# Mutational analysis of a nanobody designed against bacterial S23 ribosomal protein

Target, bacterial S23 ribosomal protein: MANFKELLVWQKSIDFVTEIYRITGSFPKDEMYGLVSQIRRASVSIPSNIAEGNSRRSKLDYLQFLKIARGSCAEVETQLIISKNLNYLNEENYKKLNEHIIEISKMLNGLINSLQ

Starting nanobody, numbered sequentially: QVQLQESGGGLVQAGGSLRLSCAASGRSISRYAMGWYRQAPGKEREFVATISSLGILYYADSVKGRFTISRDNAKNTVYLQMNSLKPEDTAVYYCAAIRSGVDYERVPDGALAYWGQGTQVTVSS

The two are predicted to dock like this:
């Protein structure tokens, strides 16, 4: 098995999480324990599950964790839409973040398919 | 090591526009957050705008809706389009490549960023 830090999907997920923390810092303070907490948790789950699955010695375990990571991508995508609809994200930043989470999800799909 | 060179500053009347450029050399800026900062005489350097390596945009409240930051990684260049300029925008404008990812809305310590030498913007009237 490859070291998870060498996986491009893990690296992009880490960069994405970092950006989520930065952009949600400007969300209303009322959301700190609401939407901010939820989206940060979901975004952290993505690289965390990639790493945990990659560190297991079972292909079935690896697949299970990758599917959890993919589910977290869908959760984040939903939360980005909510953030845009509430005007916490402008359209330009929403589009760029959305493109990145879709890219990560597609990479996870490819990795899942390669492991069958 | 990244070297940065700003250009496009000058004298302009209030309500006018300027476009600043920051050409980078030495390394690709694609992995850096890039920012514009400004310093008026006798004042502290202040945050103007930042664009992350993922293209996410951050603006100071005083420039929102008037200034636009952008980057062209293929040309290794970052830009600041400044519209509806006001006398209070008068300052030396500095480009920075941010080495450490902290709060982009604050001025990074000198060791945490590569800095250009600045370009003067003067808004008259």
């Amino acid at each position: 098995m490859a070291n998870f830090k060498e996986l491009l999907v893990w690296q992009k997920s880490i960069d994405f999480v970092t950006e989520i923390y930065r952009i949600t810092g400007s969300f209303p303070k009322d959301e700190m324990y609401g939407l901010v907490s939820q989206i940060r948790r979901a975004s952290v789950s993505i690289p965390s599950n990639i790493a945990e699955g990659n560190s297991r010695r079972s292909k079935l375990d690896y697949l299970q964790f990758l599917k959890i990571a993919r589910g977290s991508c869908a959760e984040v995508e939903t939360q980005l839409i909510i953030s845009k609809n509430l005007n916490y994200l402008n359209e330009e930043n929403y589009k760029k973040l959305n493109e990145h989470i879709i890219e990560i999800s597609k990479m996870l799909n490819g990795l899942i398919n390669s492991l069958q | 090591q990244v070297q940065l060179q700003e250009s496009g500053g000058g004298l302009v009347q209030a309500g006018g526009s300027l476009r600043l450029s920051c050409a980078a050399s030495g390394r690709s800026i694609s992995r850096y957050a890039m920012g514009w900062y400004r310093q008026a005489p006798g004042k502290e350097r202040e945050f103007v705008a930042t664009i992350s390596s993922l293209g996410i945009l951050y603006y100071a409240d005083s420039v929102k809706g008037r200034f636009t930051i952008s980057r062209d990684n293929a040309k290794n260049t970052v830009y600041l389009q400044m519209n509806s300029l006001k006398p209070e925008d008068t300052a030396v404008y500095y480009c920075a490549a941010i080495r450490s990812g902290v709060d982009y809305e604050r001025v990074p310590d000198g060791a945490l960023a590569y800095w250009g030498q600045g370009t003067q913007v003067t808004v008259s009237s």

All structures and binding effects were computed with a model rather than measured.

## 1. p.Leu57His and p.Tyr58Trp

The predicted binding change for p.Leu57His with p.Tyr58Trp was a large decrease. In the starting nanobody's CDR2 loop, Leu57 lay against target Glu92, while Tyr58 hydrogen-bonded to target Glu19 and contacted target Arg22 and Ile23. The mutant could not be placed reliably. Losing the tyrosine hydroxyl may have contributed, and the starting design remained the baseline.

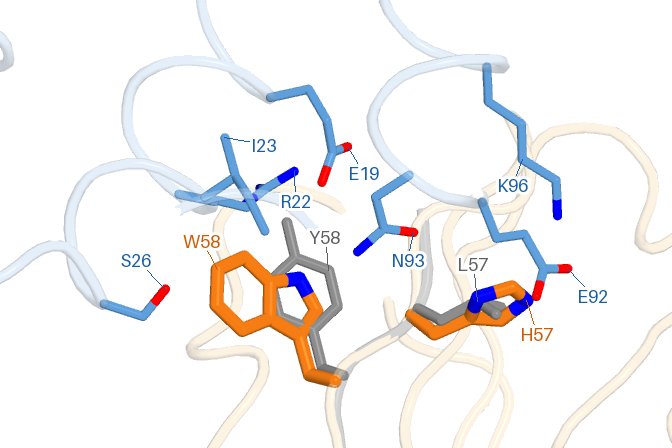
p.Leu57His and p.Tyr58Trp overlaid on the baseline pose, with old side chains gray, new ones orange and target residues, including Glu19, Arg22 and Glu92, blue. In every panel, a dashed line is a polar contact in that particular model; the text follows the consensus of the predictions, so the two can differ.

## 2. p.Ile56Lys and p.Tyr104Ile

When p.Ile56Lys and p.Tyr104Ile were applied, predicted binding fell sharply. Ile56 had nestled among target Glu19, Ile23, Asn93 and Leu97, and Tyr104 in CDR3 had rested against and hydrogen-bonded to target Arg22. No dependable pose emerged, possibly because lysine brought a charge into a partly hydrophobic patch.

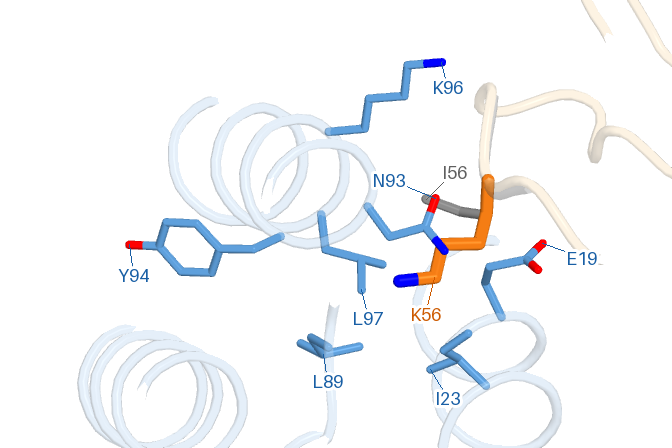
p.Ile56Lys overlaid on the baseline pose near target Ile23, Lys96 and Leu97.

## 3. p.Leu54Phe and p.Val102Ile

The expected effect of p.Leu54Phe with p.Val102Ile on affinity was strongly detrimental. Leu54 in CDR2 had contacted target Glu19 and His100, its backbone hydrogen-bonding to the latter, whereas Val102 in CDR3 only grazed target Arg22. Either larger side chain may have crowded the interface, but the mutant's placement was too uncertain to tell.

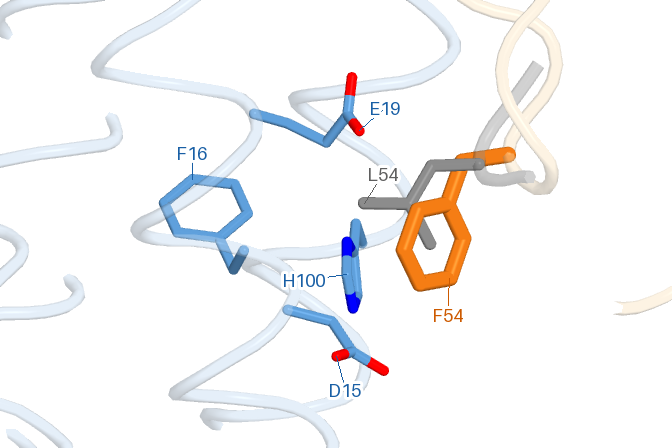
p.Leu54Phe beside target Asp15, Phe16, Glu19 and His100.

## 4. p.Ser52His and p.Val102Tyr

With p.Ser52His and p.Val102Tyr, predicted affinity worsened greatly. Ser52 in CDR2 had hydrogen-bonded to target Glu19, and Val102 had sat at the edge of target Arg22. The mutant had no convincing pose, perhaps because rings fitted poorly where smaller side chains had been.

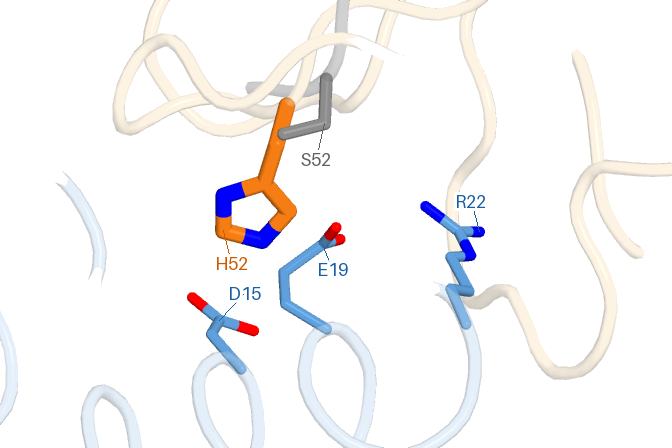
p.Ser52His near target Asp15, Glu19 and Arg22.

## 5. p.Leu57Thr

For p.Leu57Thr, the computed change in binding was a steep decrease. Leu57 had leaned on target Glu92 and made a backbone hydrogen bond to target Asn93, and replacing it was enough to leave the complex poorly defined. Shorter, beta-branched threonine may have offered less packing surface or disturbed that backbone.

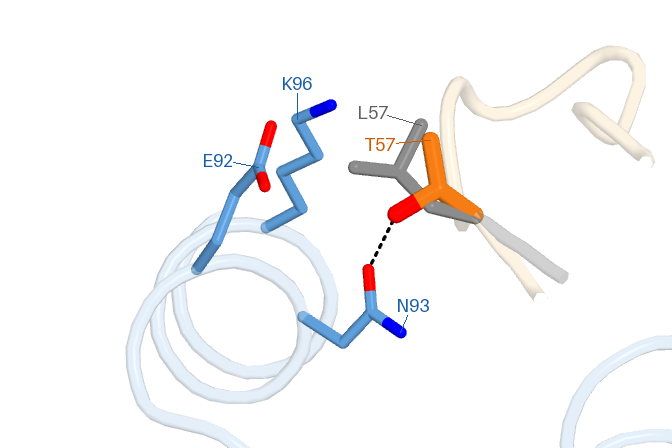
p.Leu57Thr beside target Glu92, Asn93 and Lys96.

## 6. p.Leu112Asp

Once p.Leu112Asp was introduced, predicted binding went up, and this mutant became the baseline. Neither residue at this CDR3 position made lasting contact with the target. Backbone hydrogen bonds from Gly55 to target Lys96 and from Gly101 to target Arg22 disappeared, so the contacts did not explain the gain.

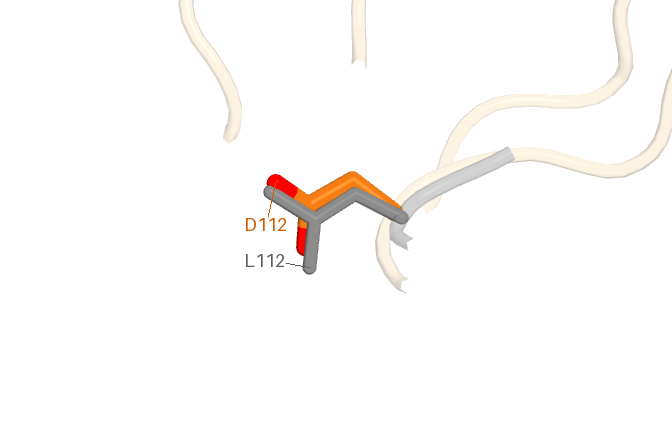
p.Leu112Asp, with no target residue near enough to draw.

## 7. p.Ser52Lys and p.Leu57Lys

The modelled effect of p.Ser52Lys with p.Leu57Lys on affinity was severely detrimental. Ser52 and Leu57 had met target Glu19 and Glu92, respectively. Although lysines can pair with glutamates, no reliable pose resulted, suggesting that fit mattered more here than complementary charge.

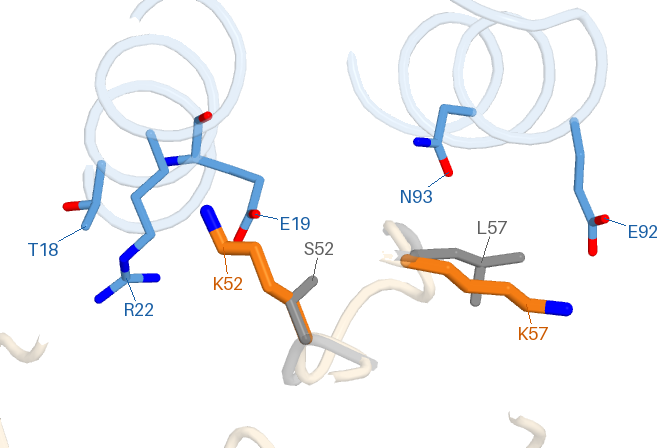
p.Ser52Lys and p.Leu57Lys overlaid on the baseline pose near target Glu19 and Glu92.

## 8. p.Ser52Asn and p.Tyr104Glu

After p.Ser52Asn and p.Tyr104Glu, predicted affinity was far worse, and the binding mode was uncertain. Asparagine may have been too long to reproduce serine's hydrogen bond to target Glu19. Glutamate could in principle attract target Arg22, but lacked the ring that had lain against it.

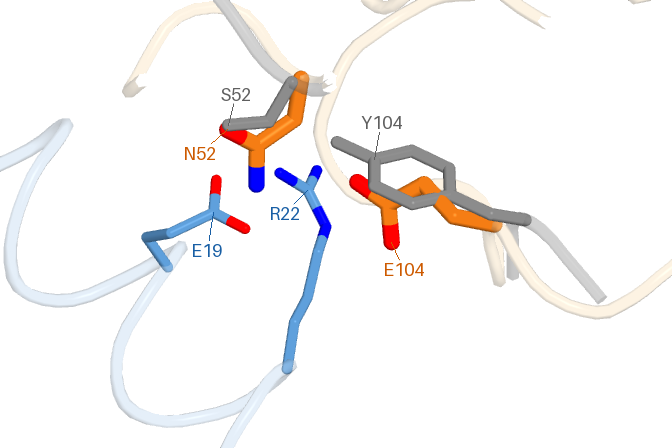
p.Ser52Asn and p.Tyr104Glu overlaid on the baseline pose near target Glu19 and Arg22.

## 9. p.Ala33Asp and p.Ser100Gly

The predicted binding change for p.Ala33Asp with p.Ser100Gly was an increase, and both were carried forward. Ala33 in CDR1 had made no persistent contact, whereas Asp33 formed a salt bridge with target Arg22. That arginine lost its hydrogen bonds to CDR3 residues 100 and 104, and Gly100 only brushed it. The new charge pair plausibly outweighed these losses.

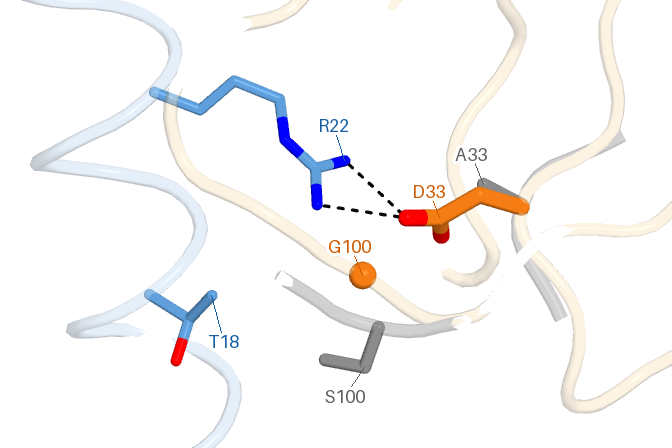
p.Ala33Asp and p.Ser100Gly near target Thr18 and Arg22.

## 10. p.Gly101Ser

When p.Gly101Ser was applied, predicted binding stayed roughly flat, and the baseline was kept. The backbone hydrogen bond from Gly101 to target Arg22, present again in this baseline, gave way to a glancing contact, suggesting that it contributed little.

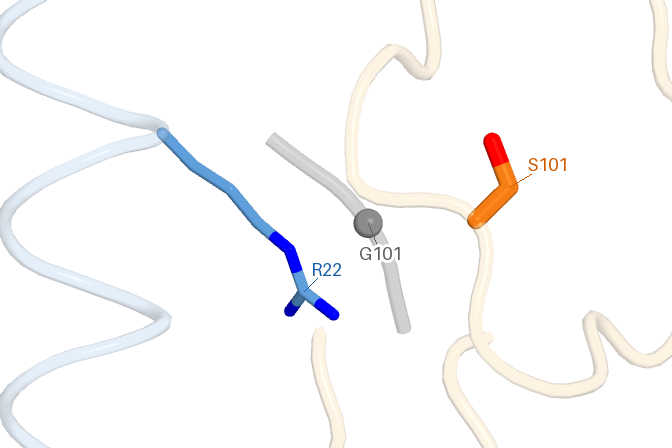
p.Gly101Ser beside target Arg22.

## 11. p.Ser52Asn and p.Ile56Leu

The expected effect of p.Ser52Asn with p.Ile56Leu on affinity was highly detrimental. Ser52 had bonded to target Glu19, and Ile56 had fitted against target Glu19, Asn93, Lys96 and Leu97. The mutant found no trustworthy pose. Leucine preserved hydrophobicity, so its different branching, the larger asparagine, or both may have been responsible.

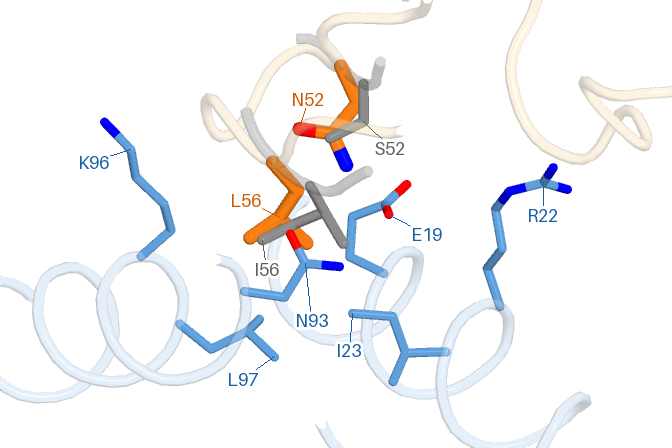
p.Ser52Asn and p.Ile56Leu near target Glu19, Asn93, Lys96 and Leu97.

## 12. p.Asp33Gln and p.Gly100Tyr

With p.Asp33Gln and p.Gly100Tyr, computed affinity worsened greatly. Gln33 still touched target Arg22, but a hydrogen bond replaced the salt bridge. Tyr100 made no lasting target contact, while Gly55 regained its backbone bond to target Lys96. The lost charge, or bulk in place of a flexible glycine, could have caused the decline.

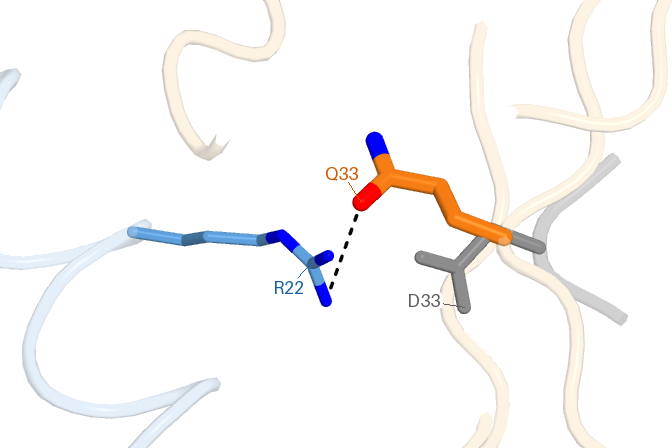
p.Asp33Gln beside target Arg22.

## 13. p.Tyr104Phe and p.Val107Ile

For p.Tyr104Phe with p.Val107Ile, the modelled change in binding was an increase, and both entered the baseline. Phe104 lay against target Arg22 as tyrosine had, and Val102 now settled against it too. Position 107 in CDR3 had no steady contact before or after. The loop may have packed better, though neither mutation could be credited alone.

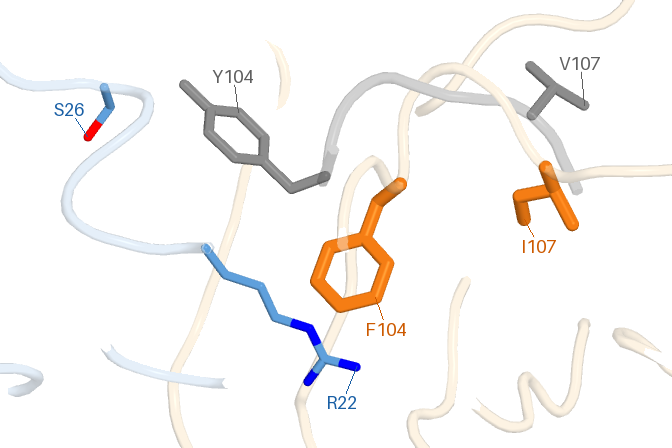
p.Tyr104Phe and p.Val107Ile with target Arg22 and Ser26.

## 14. p.Asp103Gly and p.Phe104Tyr

When p.Asp103Gly and p.Phe104Tyr were introduced, predicted binding went down. Neither residue at position 103 engaged the target consistently. The ring at 104 stayed against target Arg22, but Val102 lost its packing there. The restored hydroxyl or the more flexible glycine may have shifted CDR3.

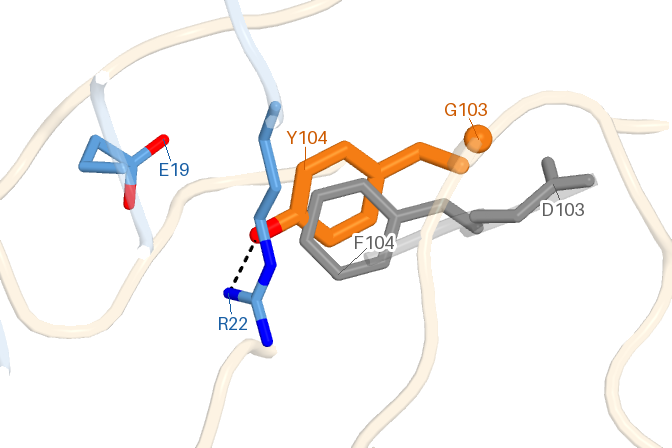
p.Asp103Gly and p.Phe104Tyr with target Glu19 and Arg22.

## 15. p.Ser52Ala

The predicted effect of p.Ser52Ala on affinity was detrimental. Removing the hydroxyl abolished the hydrogen bond to target Glu19, leaving only faint contact with it and target Arg22. That arginine also lost its bond to Gly101 and its packing with Val102, suggesting that serine helped seat the wider interface.

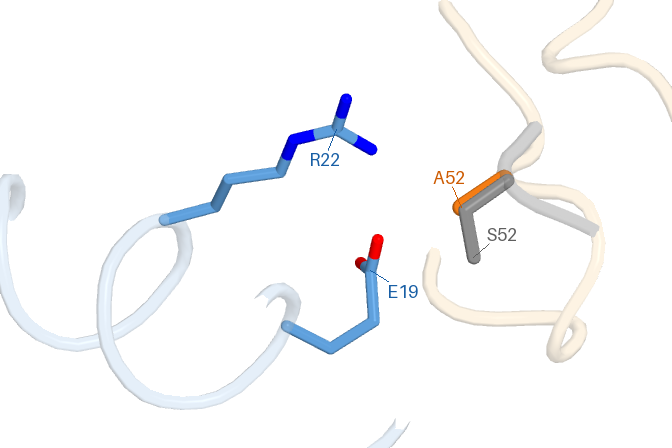
p.Ser52Ala beside target Glu19 and Arg22.

## 16. p.Asp33Ala

With p.Asp33Ala, predicted affinity worsened. Asp33 had paired with target Arg22 while lying near the like-charged target Glu19, and alanine engaged neither. This reversion isolated the aspartate's contribution and implied that its salt bridge outweighed any repulsion.

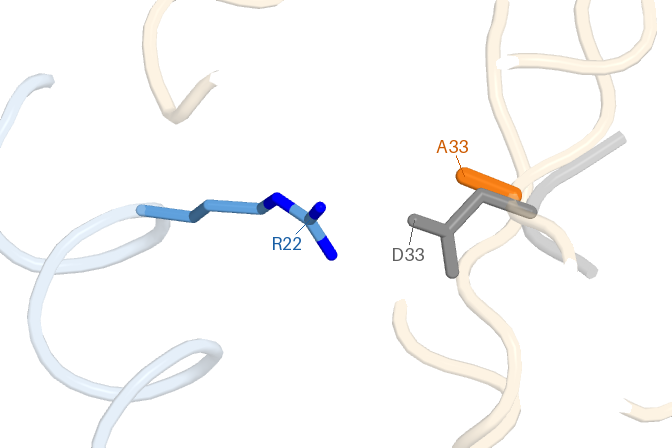
p.Asp33Ala beside target Arg22.

## 17. p.Leu57Tyr and p.Tyr58Glu

The computed binding change for p.Leu57Tyr with p.Tyr58Glu was a large decrease, with no well-defined pose. Glutamate removed the ring that had covered target Arg22 and Ile23 and may have repelled target Glu19. Tyr57 may also have fitted less well than leucine against target Glu92.

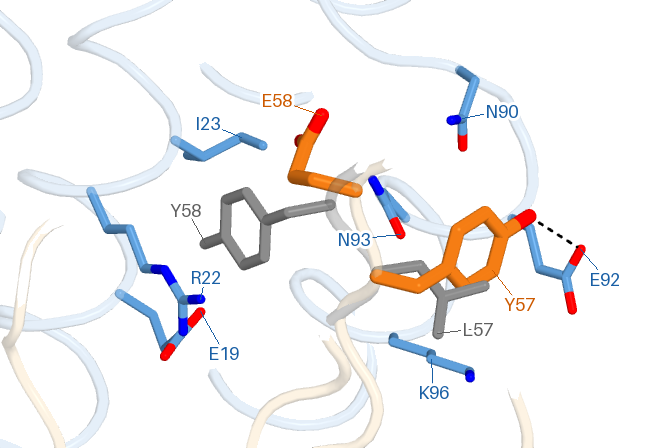
p.Leu57Tyr and p.Tyr58Glu overlaid on the baseline pose near target Glu19, Arg22, Ile23 and Glu92.

## The final design and what the predictions favored

Mutant 13 was the best design, carrying p.Ala33Asp, p.Ser100Gly, p.Tyr104Phe, p.Val107Ile and p.Leu112Asp. Its predicted binding was far better than that of the starting nanobody, and its interface was modelled with moderate confidence.

Final sequence: QVQLQESGGGLVQAGGSLRLSCAASGRSISRYDMGWYRQAPGKEREFVATISSLGILYYADSVKGRFTISRDNAKNTVYLQMNSLKPEDTAVYYCAAIRGGVDFERIPDGADAYWGQGTQVTVSS

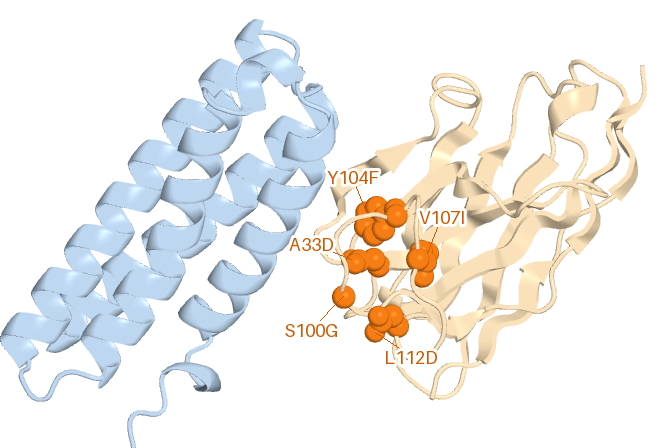
The final complex, with the target pale blue, the nanobody pale orange and side chains differing from the start as orange spheres.

The predictions favored keeping CDR2 intact. It supplied a small hydroxyl at position 52 for target Glu19, aliphatic side chains at 54, 56 and 57 against the target's helices, and a tyrosine at 58 that both packed and hydrogen-bonded. Only Ser52 and Leu57 were tested singly, so the other preferences were less certain.

Around target Arg22, they favored a negative charge at nanobody position 33 and an aromatic ring at 104, with Val102 alongside, while position 101 tolerated serine. Gly100, Phe104 and Ile107 were gained only in paired mutations, and Asp112 helped without steady target contact.

The predictions argued against removing the Ser52 hydroxyl or the Asp33 charge, replacing Leu57 with threonine, and adding bulk or charge to CDR2, even opposite a complementary charge on the target.